The surface covered by this nanobody comprised several β-strands, adjoining loops and one face of a helix on its target, a 4'-phosphopantetheinyl transferase domain-containing protein from Comamonadaceae. All structures and binding effects described here were predicted by a model, and experiments might show something different.

Target sequence: MSRATLQDALQHHFGCDANAVSIETASGNAPVVKVGRQRVHVSFSYEKDWAFIALDMHSPIGIDVTFINHEAEWLEECVRVAKDFLPPAISRKIEGLAGLERATAFAEEWALHEAKLKCMGLPLQEWTSELEVRLSGMRSGSLGDIEGFMVAYARKVN

Starting nanobody: DVQLVESGGGLVQAGGSLRLSCAASGFPISSDLMYWGRQAPGKGREWVSGIYVSLGIMAYASSVKGRFTISRDNAKNTLYLQMNNLKPEDTALYYCARRVTEGGKTRIYWGQGTQVTVSS

Computed backbone of the complex, before any changes:
């Protein structure tokens, strides 16, 4: 995301002058964004021809875009990936599906999982009971299929 | 009862800027997915930028990322598209759209469009 585009979006979103918007960047870290004295939480996700930006004035937010891949080789591989990284009940659901239904379910659950990780500032890691606790208490949802991609968001409850 | 009325189009030189507006009536824009699309002569409609107003989520096609900014003013029930660094390939009829799911069915409402012409 270019700084200029984020700057413009914030000015229009809040109806303020350019000097009210502060964007601080540091190598390896998410930008710190402020409008006036108010911190604005941001998350980005990019996939091929799309860029998504999520903004929240009150709490951390995460957004993720996941391609719905239904190639035969991936349909088997995605079950193994789900078993490693997603809750056991979710991986069992995905394994019990086939074809496009499996591809769609995996993309949705993966986008939700990644959005939660982003919201918490956590790296991708294998599923554990400790991770389950860290990701609890979040508000999340799917924005559905957008041109072959699942889009999901997650935010902390305030 | 649902209406979307675009304005702000015109003729502009490459590198220039325009701000499009979409005045909505019959529904609050805060409740739905709103977006801008465009259509060049003889071509299909292309998704340009969208906003999920109630969620604070925005999306941009890669061809306009860094140049276009979607925004809204809930009090005026109006959607905006700020277009900077315009290129001749941005020439098109620009329209706003509302995507809503009612009773399990997705419906799309389009405005009439506003013409943007970018000269080199």
């Amino acid at each position: 995301m270019s700084r200029a585009t984020l700057q413009d979006a914030l000015q229009h979103h809040f109806g303020c002058d350019a000097n009210a918007v502060s964007i601080e960047t540091a190598s390896g870290n998410a930008p710190v964004v402020k409008v006036g004295r108010q911190r604005v939480h941001v998350s980005f996700s990019y996939e091929k021809d799309w860029a998504f930006i999520a903004l929240d004035m009150h709490s951390p937010i995460g957004i993720d875009v996941t391609f719905i891949n239904h190639e035969a080789e991936w349909l088997e591989e995605c079950v193994r990936v789900a078993k490693d990284f997603l809750p056991p009940a979710i991986s069992r659901k995905i394994e019990g599906l086939a074809g496009l239904e499996r591809a769609t379910a995996f993309a949705e659950e993966w986008a939700l999982h990644e959005a939660k990780l982003k919201c918490m500032g956590l790296p991708l890691q294998e599923w554990t009971s400790e991770l389950e606790v860290r990701l609890s208490g979040m508000r999340s949802g799917s924005l559905g299929d957008i041109e072959g991609f699942m889009v999901a968001y997650a935010r902390k409850v305030n | 009862d649902v209406q979307l009325v675009e304005s702000g189009g015109g003729l502009v030189q490459a590198g220039g800027s325009l701000r499009l507006s979409c005045a909505a009536s019959g529904f609050p824009i805060s409740s739905d997915l709103m977006y801008w699309g465009r259509q060049a002569p003889g071509k299909g409609r292309e998704w340009v930028s969208g906003i999920y107003v109630s969620l604070g989520i925005m999306a941009y096609a890669s061809s306009v990322k860094g140049r276009f900014t979607i925004s809204r003013d809930n009090a005026k029930n109006t959607l905006y598209l700020q277009m900077n660094n315009l290129k001749p390939e941005d020439t098109a009829l620009y329209y706003c759209a509302r995507r809503v799911t009612e009773g399990g069915k997705t419906r799309i409402y389009w405005g009439q469009g506003t013409q943007v012409t970018v000269s080199s």

Numbering is sequential along each chain and follows no antibody scheme, and residues belong to the binder unless marked as the target's. At the start, CDR2 and the framework after it ran alongside a target strand, with G56, M58, Y60 and S62 making backbone hydrogen bonds to target L55, I53, A51 and D49, respectively. Each candidate was built on and compared with the best design so far, called the working design.

The first candidate carried I57F and M58W in CDR2. I57 had rested against target A54, I63, L143 and Y153, and M58 against target A9, I53 and L55. Predicted affinity decreased, and the starting design was retained. The model could not place the candidate reliably, perhaps because the two aromatic rings crowded the paired strands.

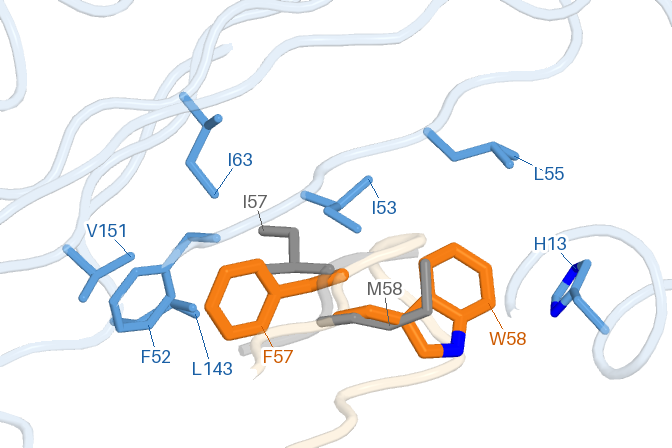
I57F and M58W are shown with old side chains in gray, new ones in orange and target residues, including I53, L55, I63 and L143, in blue. Only one of the repeated predictions is pictured each time, with dashes for its possible hydrogen bonds; some don't hold up in repeat predictions, and the text doesn't count them.

The second candidate combined Y52L with M58A. Y52, also in CDR2, had touched target L143 and I146, while M58 had reached target A9, I53 and L55. The result was a decrease in predicted affinity. No dependable binding arrangement emerged, so the contacts could not show which mutation was responsible.

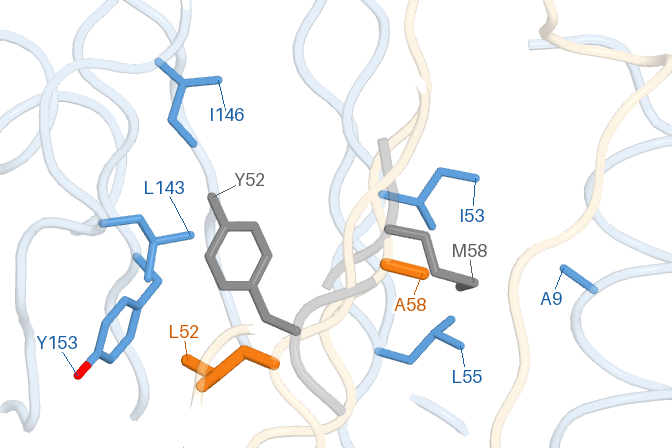
M58A and Y52L appear with target A9, I53, L55, L143 and I146.

Next came G56L and I57A. G56 had met target L55 through its backbone alone, whereas I57 had contacted target A54, I63, L143 and Y153. Predicted affinity was essentially unchanged, and neither mutation was kept. L56 preserved the backbone bond and added packing against target H13 and L55, while A57 touched only target A54. Hydrogen bonds to target R155 and H13 disappeared, and T69 formed one with target D8. The gains and losses may have cancelled.

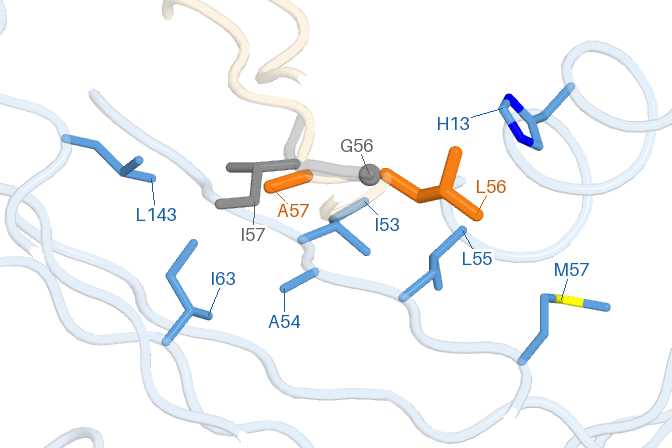
I57A and G56L are drawn among target H13, A54, L55, I63 and L143.

The fourth candidate paired Y52N with T101R. Y52 had lain against target L143 and I146, and T101 in CDR3 had made no lasting contact. Predicted affinity increased greatly, and both mutations entered the working design. N52 only grazed target L143, and R101 brushed target L143, G144 and D145. In the framework, T69 exchanged target A9 for target H12. Arginine's long, positive side chain may have suited the neighborhood of the acidic target D145, but such light contacts did not fully explain the gain.

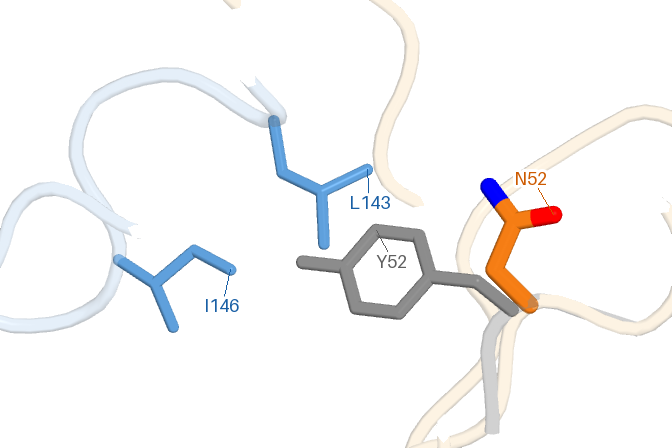
Y52N is shown beside target L143 and I146.

I57W and R101H were then tried together. I57 had been seated against target I63, L143 and Y153, with R101 just reaching target L143, G144 and D145. A large decrease in predicted affinity followed, and the pair was discarded. The complex could not be modelled with confidence. Tryptophan may have been too bulky for the hydrophobic site, and histidine lacks arginine's reach and dependable charge.

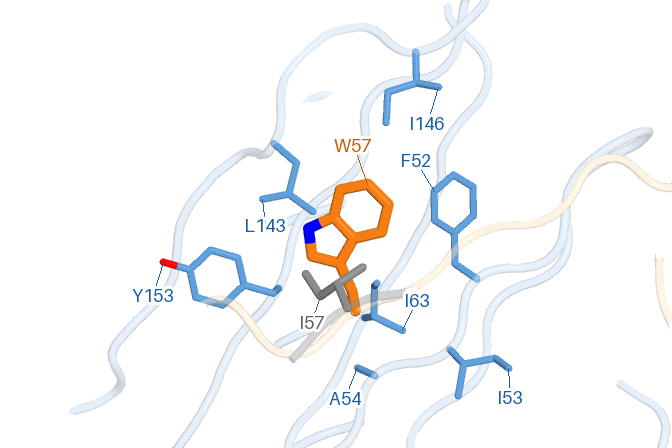
I57W appears among target F52, I63, L143, I146 and Y153.

The sixth candidate introduced G56N at the backbone link to target L55, and R101K at the light contact with target L143, G144 and D145. Predicted affinity decreased. N56 kept the link and leaned on target L55, but K101 found no steady partner, and R99 lost a hydrogen bond to the backbone of target L143. Since lysine is also positive, charge alone seemed insufficient to hold CDR3 there.

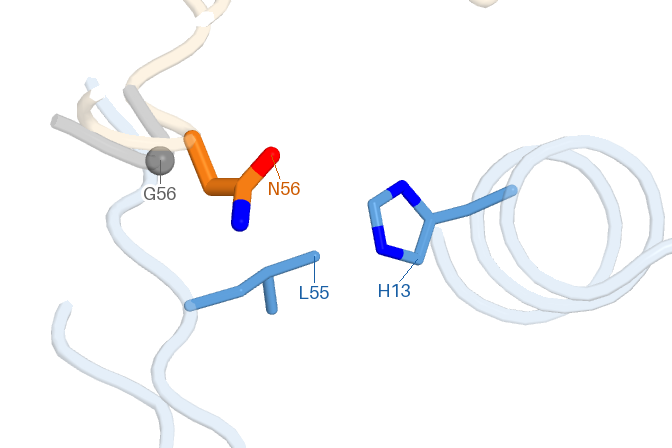
G56N is drawn with target H13 and L55.

G56V and A59I altered two small CDR2 residues, the glycine bonded to target L55 and the alanine touching target F52. This time predicted affinity decreased sharply. V56 packed against target H13 and L55 with its backbone bond intact, and I59 against target W50 and F52. The added contacts did not explain the loss, although branched side chains might have strained the close approach of the backbones.

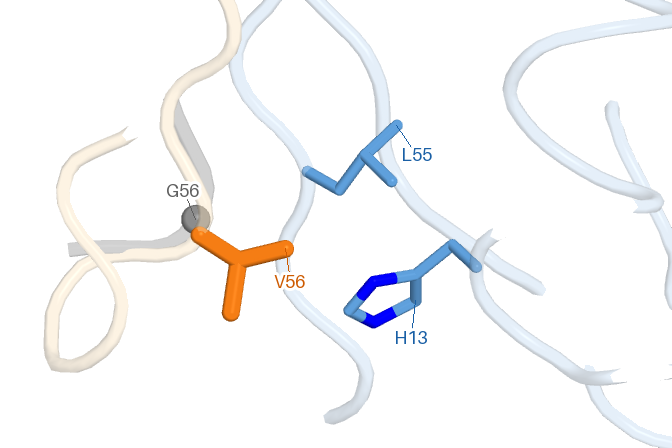
G56V is shown next to target H13 and L55.

The eighth candidate carried L55F and G56N. Binder L55 had contacted target L143 and Y153 and made a backbone hydrogen bond to target R155, while G56 had paired with target L55. Predicted affinity showed a large decrease, leaving the working design as it was. With no trustworthy placement of the candidate, the cause was uncertain, but losing glycine's flexibility may have distorted the loop.

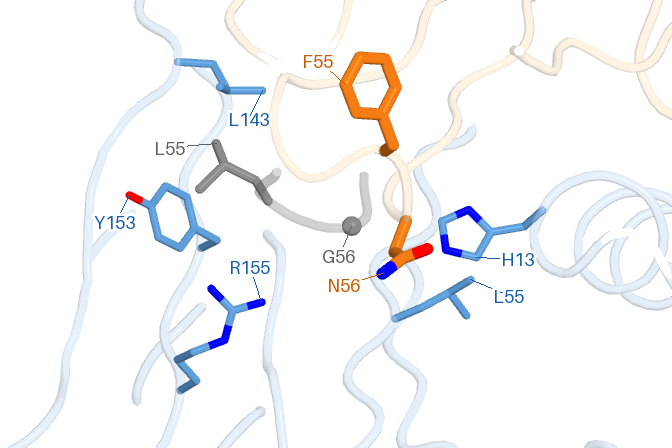
L55F and G56N are overlaid on the working design's pose, with target H13, L55, L143, Y153 and R155.

P28T and M58L followed. P28 in CDR1 had made no persistent contact, and M58 had touched target L55 while bonding to the backbone of target I53. Predicted affinity increased, and this candidate became the working design. T28 likewise had no steady partner, and L58 kept only the backbone bond. The contacts offered no clear explanation, and either mutation might have acted through the nanobody's own conformation.

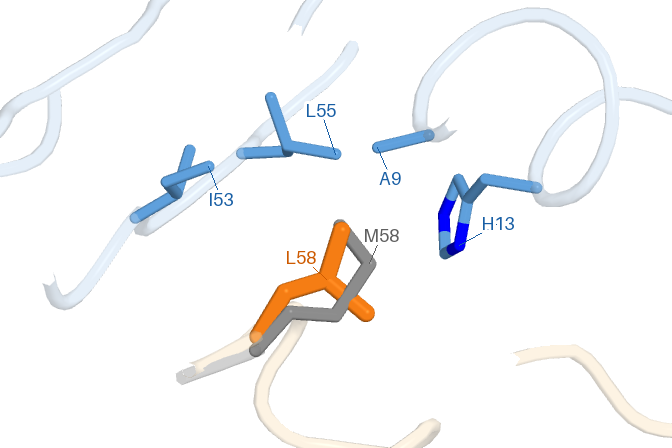
M58L appears with target A9, H13, I53 and L55.

The tenth candidate joined I57K to R101F. I57 had packed against target I63, L143 and Y153, and R101 by now rested on target G144. Predicted affinity decreased steeply, and the model found no convincing way to dock the candidate. Burying a lysine among hydrophobic residues was probably costly, and phenylalanine removed a positive charge near target D145.

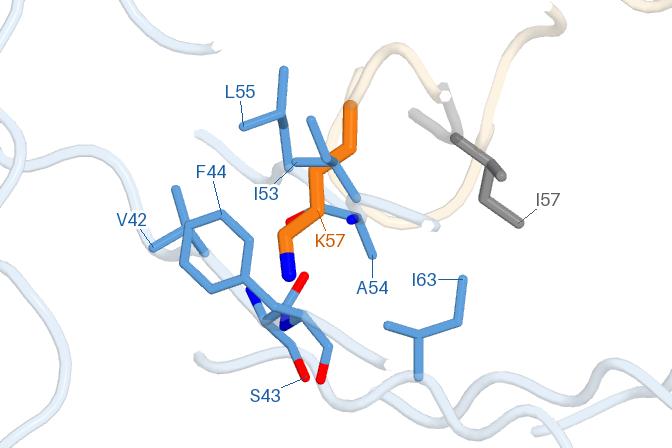
I57K is superimposed on the working design's pose, with target F44, I53, A54, L55 and I63.

In the next candidate, N52D changed a residue that had skimmed target L143, and A59L one that had touched target F52. Together they caused a large decrease in predicted affinity. Both new residues kept those contacts, but A61 lost its packing against target W50. Aspartate may have been poorly suited to its nonpolar neighbor, or leucine may have displaced the adjoining framework.

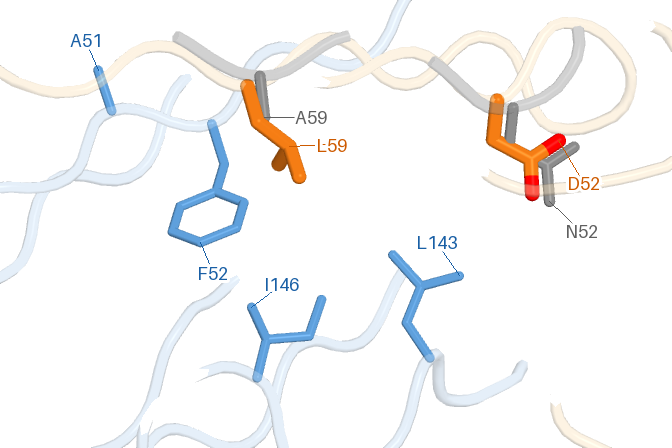
A59L and N52D are drawn with target A51, F52, L143 and I146.

The twelfth candidate carried L58I and A59F. L58 had supplied the backbone bond to target I53, and A59 had sat against target F52. Predicted affinity held about level, so the working design stayed. I58 preserved the bond and F59 spread across target W50, F52 and I146, while R101 left target G144. Position 59 could evidently accept a large residue here, possibly because a flat ring suited its aromatic neighbors.

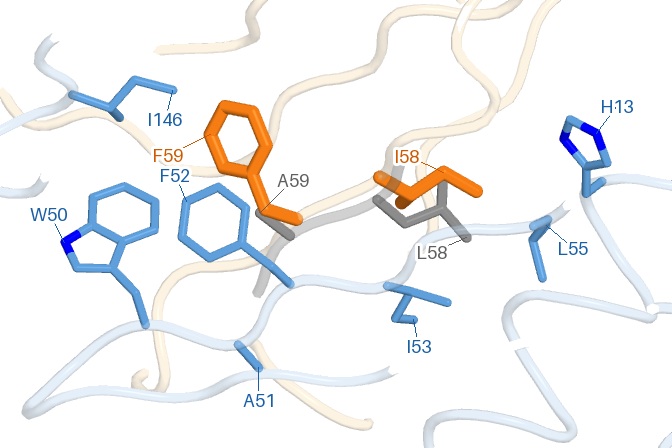
L58I and A59F are shown among target W50, F52, I53, L55 and I146.

L55V was then combined with R99E. Binder L55 had engaged target Y153 and R155, and R99 in CDR3 had hydrogen-bonded to the backbone of target L143 and D145. Predicted affinity decreased greatly. V55 retained the leucine's contacts, whereas E99 had no stable ones. This suggested R99E as the likelier cause, since glutamate cannot donate hydrogen bonds to backbone carbonyls and could be repelled by target D145.

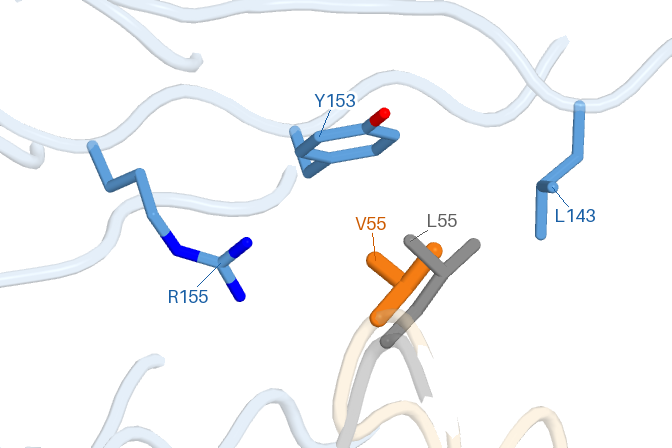
L55V appears beside target L143, Y153 and R155.

The fourteenth candidate brought together G56S and I57F. G56 had bonded to target L55, and I57 had nestled against target I63, L143 and Y153. The decrease in predicted affinity was large, and no reliable complex was obtained. Every candidate with an aromatic residue or lysine at position 57 had behaved this way, suggesting limited room there.

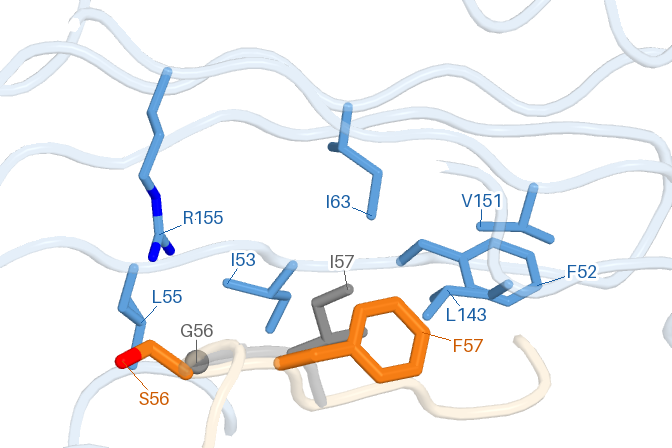
I57F and G56S are drawn with target F52, I53, L55, I63 and L143.

A59L and R101K were paired next, replacing the residues that had touched target F52 and G144, respectively. Predicted affinity decreased substantially. L59 reached target W50 as well as F52, but K101 lost steady contact, A61 parted from target W50, and R72 lost its bond to the backbone of target H13. Leucine may have nudged the framework aside while lysine failed to reproduce arginine's fit.

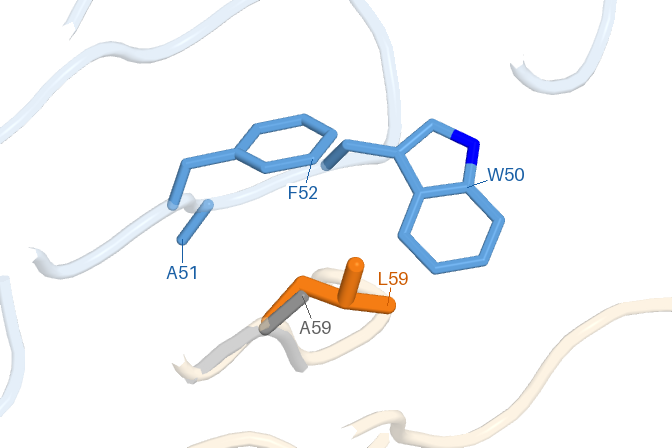
A59L is shown with target W50, A51 and F52.

The sixteenth candidate carried L33Y and L55W. L33 in CDR1 had only just reached target I146, while binder L55 had packed against target Y153 and bonded to target R155. Predicted affinity decreased. Y33 nevertheless pressed on target L143 and I146, and W55 added target R139, S140 and A154 to the existing contacts. I57, however, lost target L143, so the new rings may have gained surface at the expense of central packing.

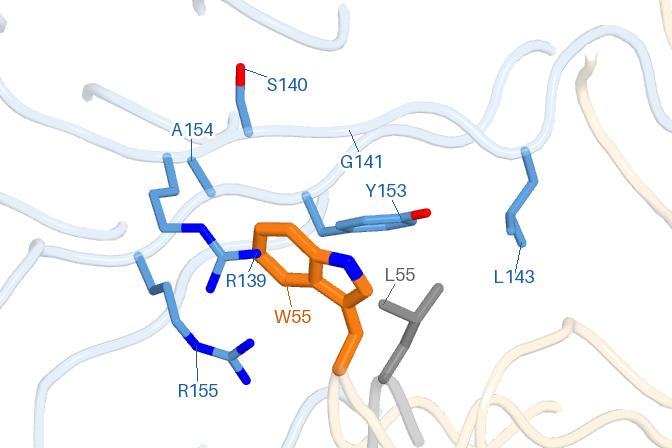
L55W appears among target R139, S140, Y153, A154 and R155.

L33M and N52H changed two residues that had lightly touched target I146 and L143, respectively. An increase in predicted affinity resulted, and both mutations were carried forward. M33 and H52 each made only glancing contact with target L143. They may have fitted the rim of this hydrophobic patch more comfortably, but the contacts did not establish why.

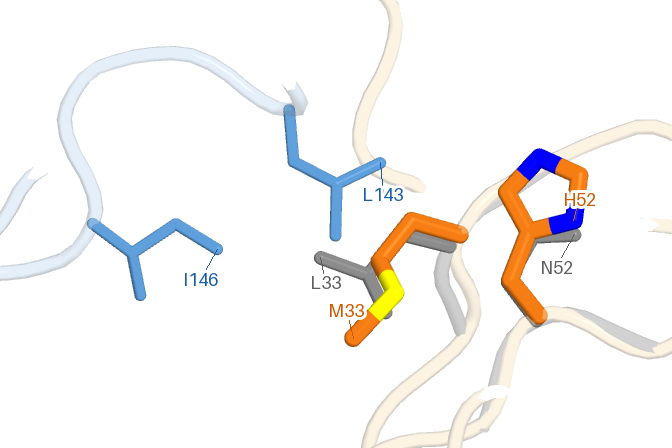
L33M and N52H are drawn beside target L143 and I146.

The eighteenth candidate combined L55M and G56F. Binder L55 had contacted target Y153 and R155, and G56 had paired with the backbone of target L55. Predicted affinity decreased sharply, and the mutations were dropped. M55 kept target Y153 but lost the bond to target R155, while F56 added packing against target H13 and L55. Elsewhere, W47 traded packing on target F52 and I146 for a hydrogen bond to target E147, and R101 left target G144. These distant changes suggested that the binder had shifted on the target.

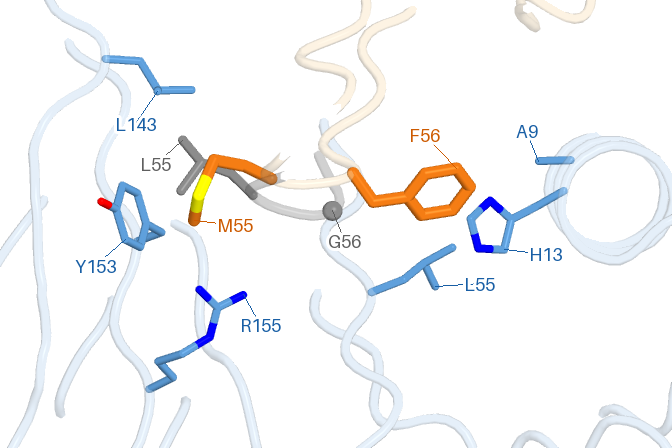
L55M and G56F are shown with target H13, L55, L143, Y153 and R155.

The best design overall was the seventeenth candidate, which differed from the start by P28T, L33M, Y52H, M58L and T101R. Its predicted affinity had increased greatly over that of the starting nanobody, and its interface was modelled with moderate confidence.

Final nanobody: DVQLVESGGGLVQAGGSLRLSCAASGFTISSDMMYWGRQAPGKGREWVSGIHVSLGILAYASSVKGRFTISRDNAKNTLYLQMNNLKPEDTALYYCARRVREGGKTRIYWGQGTQVTVSS

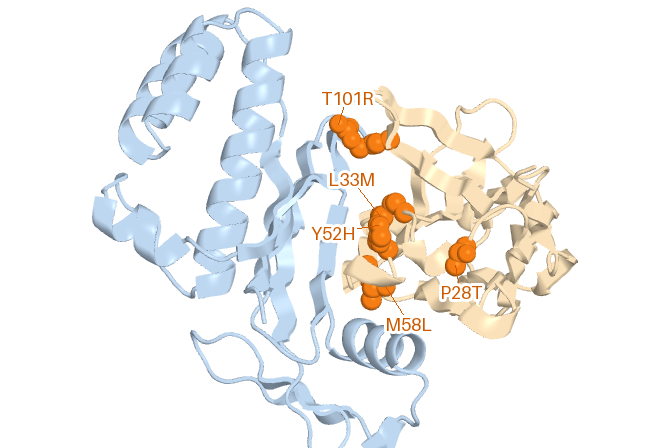
The whole final complex is shown with the target in pale blue, the binder in pale orange and the side chains that differ from the start as orange spheres.

Against this target, the predictions favored a binder that paired its backbone at positions 56, 58, 60 and 62 with the target stretch from D49 to L55. Framework residues supported this pairing, with W47 against target W50, F52 and I146, and T69, S71 and R72 along the target helix. In CDR3, arginines at 99 and 101 were favored beside target L143 to D145. Because mutations always came in pairs, each preference at a single position remained an inference.

In CDR2, the predictions favored leucine at 55 against target Y153, glycine at 56, and a compact hydrophobic isoleucine at 57 against target I63, L143 and Y153. Leucine at 58 and alanine at 59 completed the segment, although the pairs G56L with I57A and L58I with A59F were tolerated. Methionine at 33 and histidine at 52 needed only a light touch on target L143. The choices to avoid, by these predictions, were aromatic residues or lysine at 57, tryptophan or alanine at 58, leucine or isoleucine at 59, acidic residues at 52 or 99, most replacements of G56, and the substitutes tried for binder L55 and R101. Additional contact from larger side chains was, by itself, a poor guide to predicted affinity.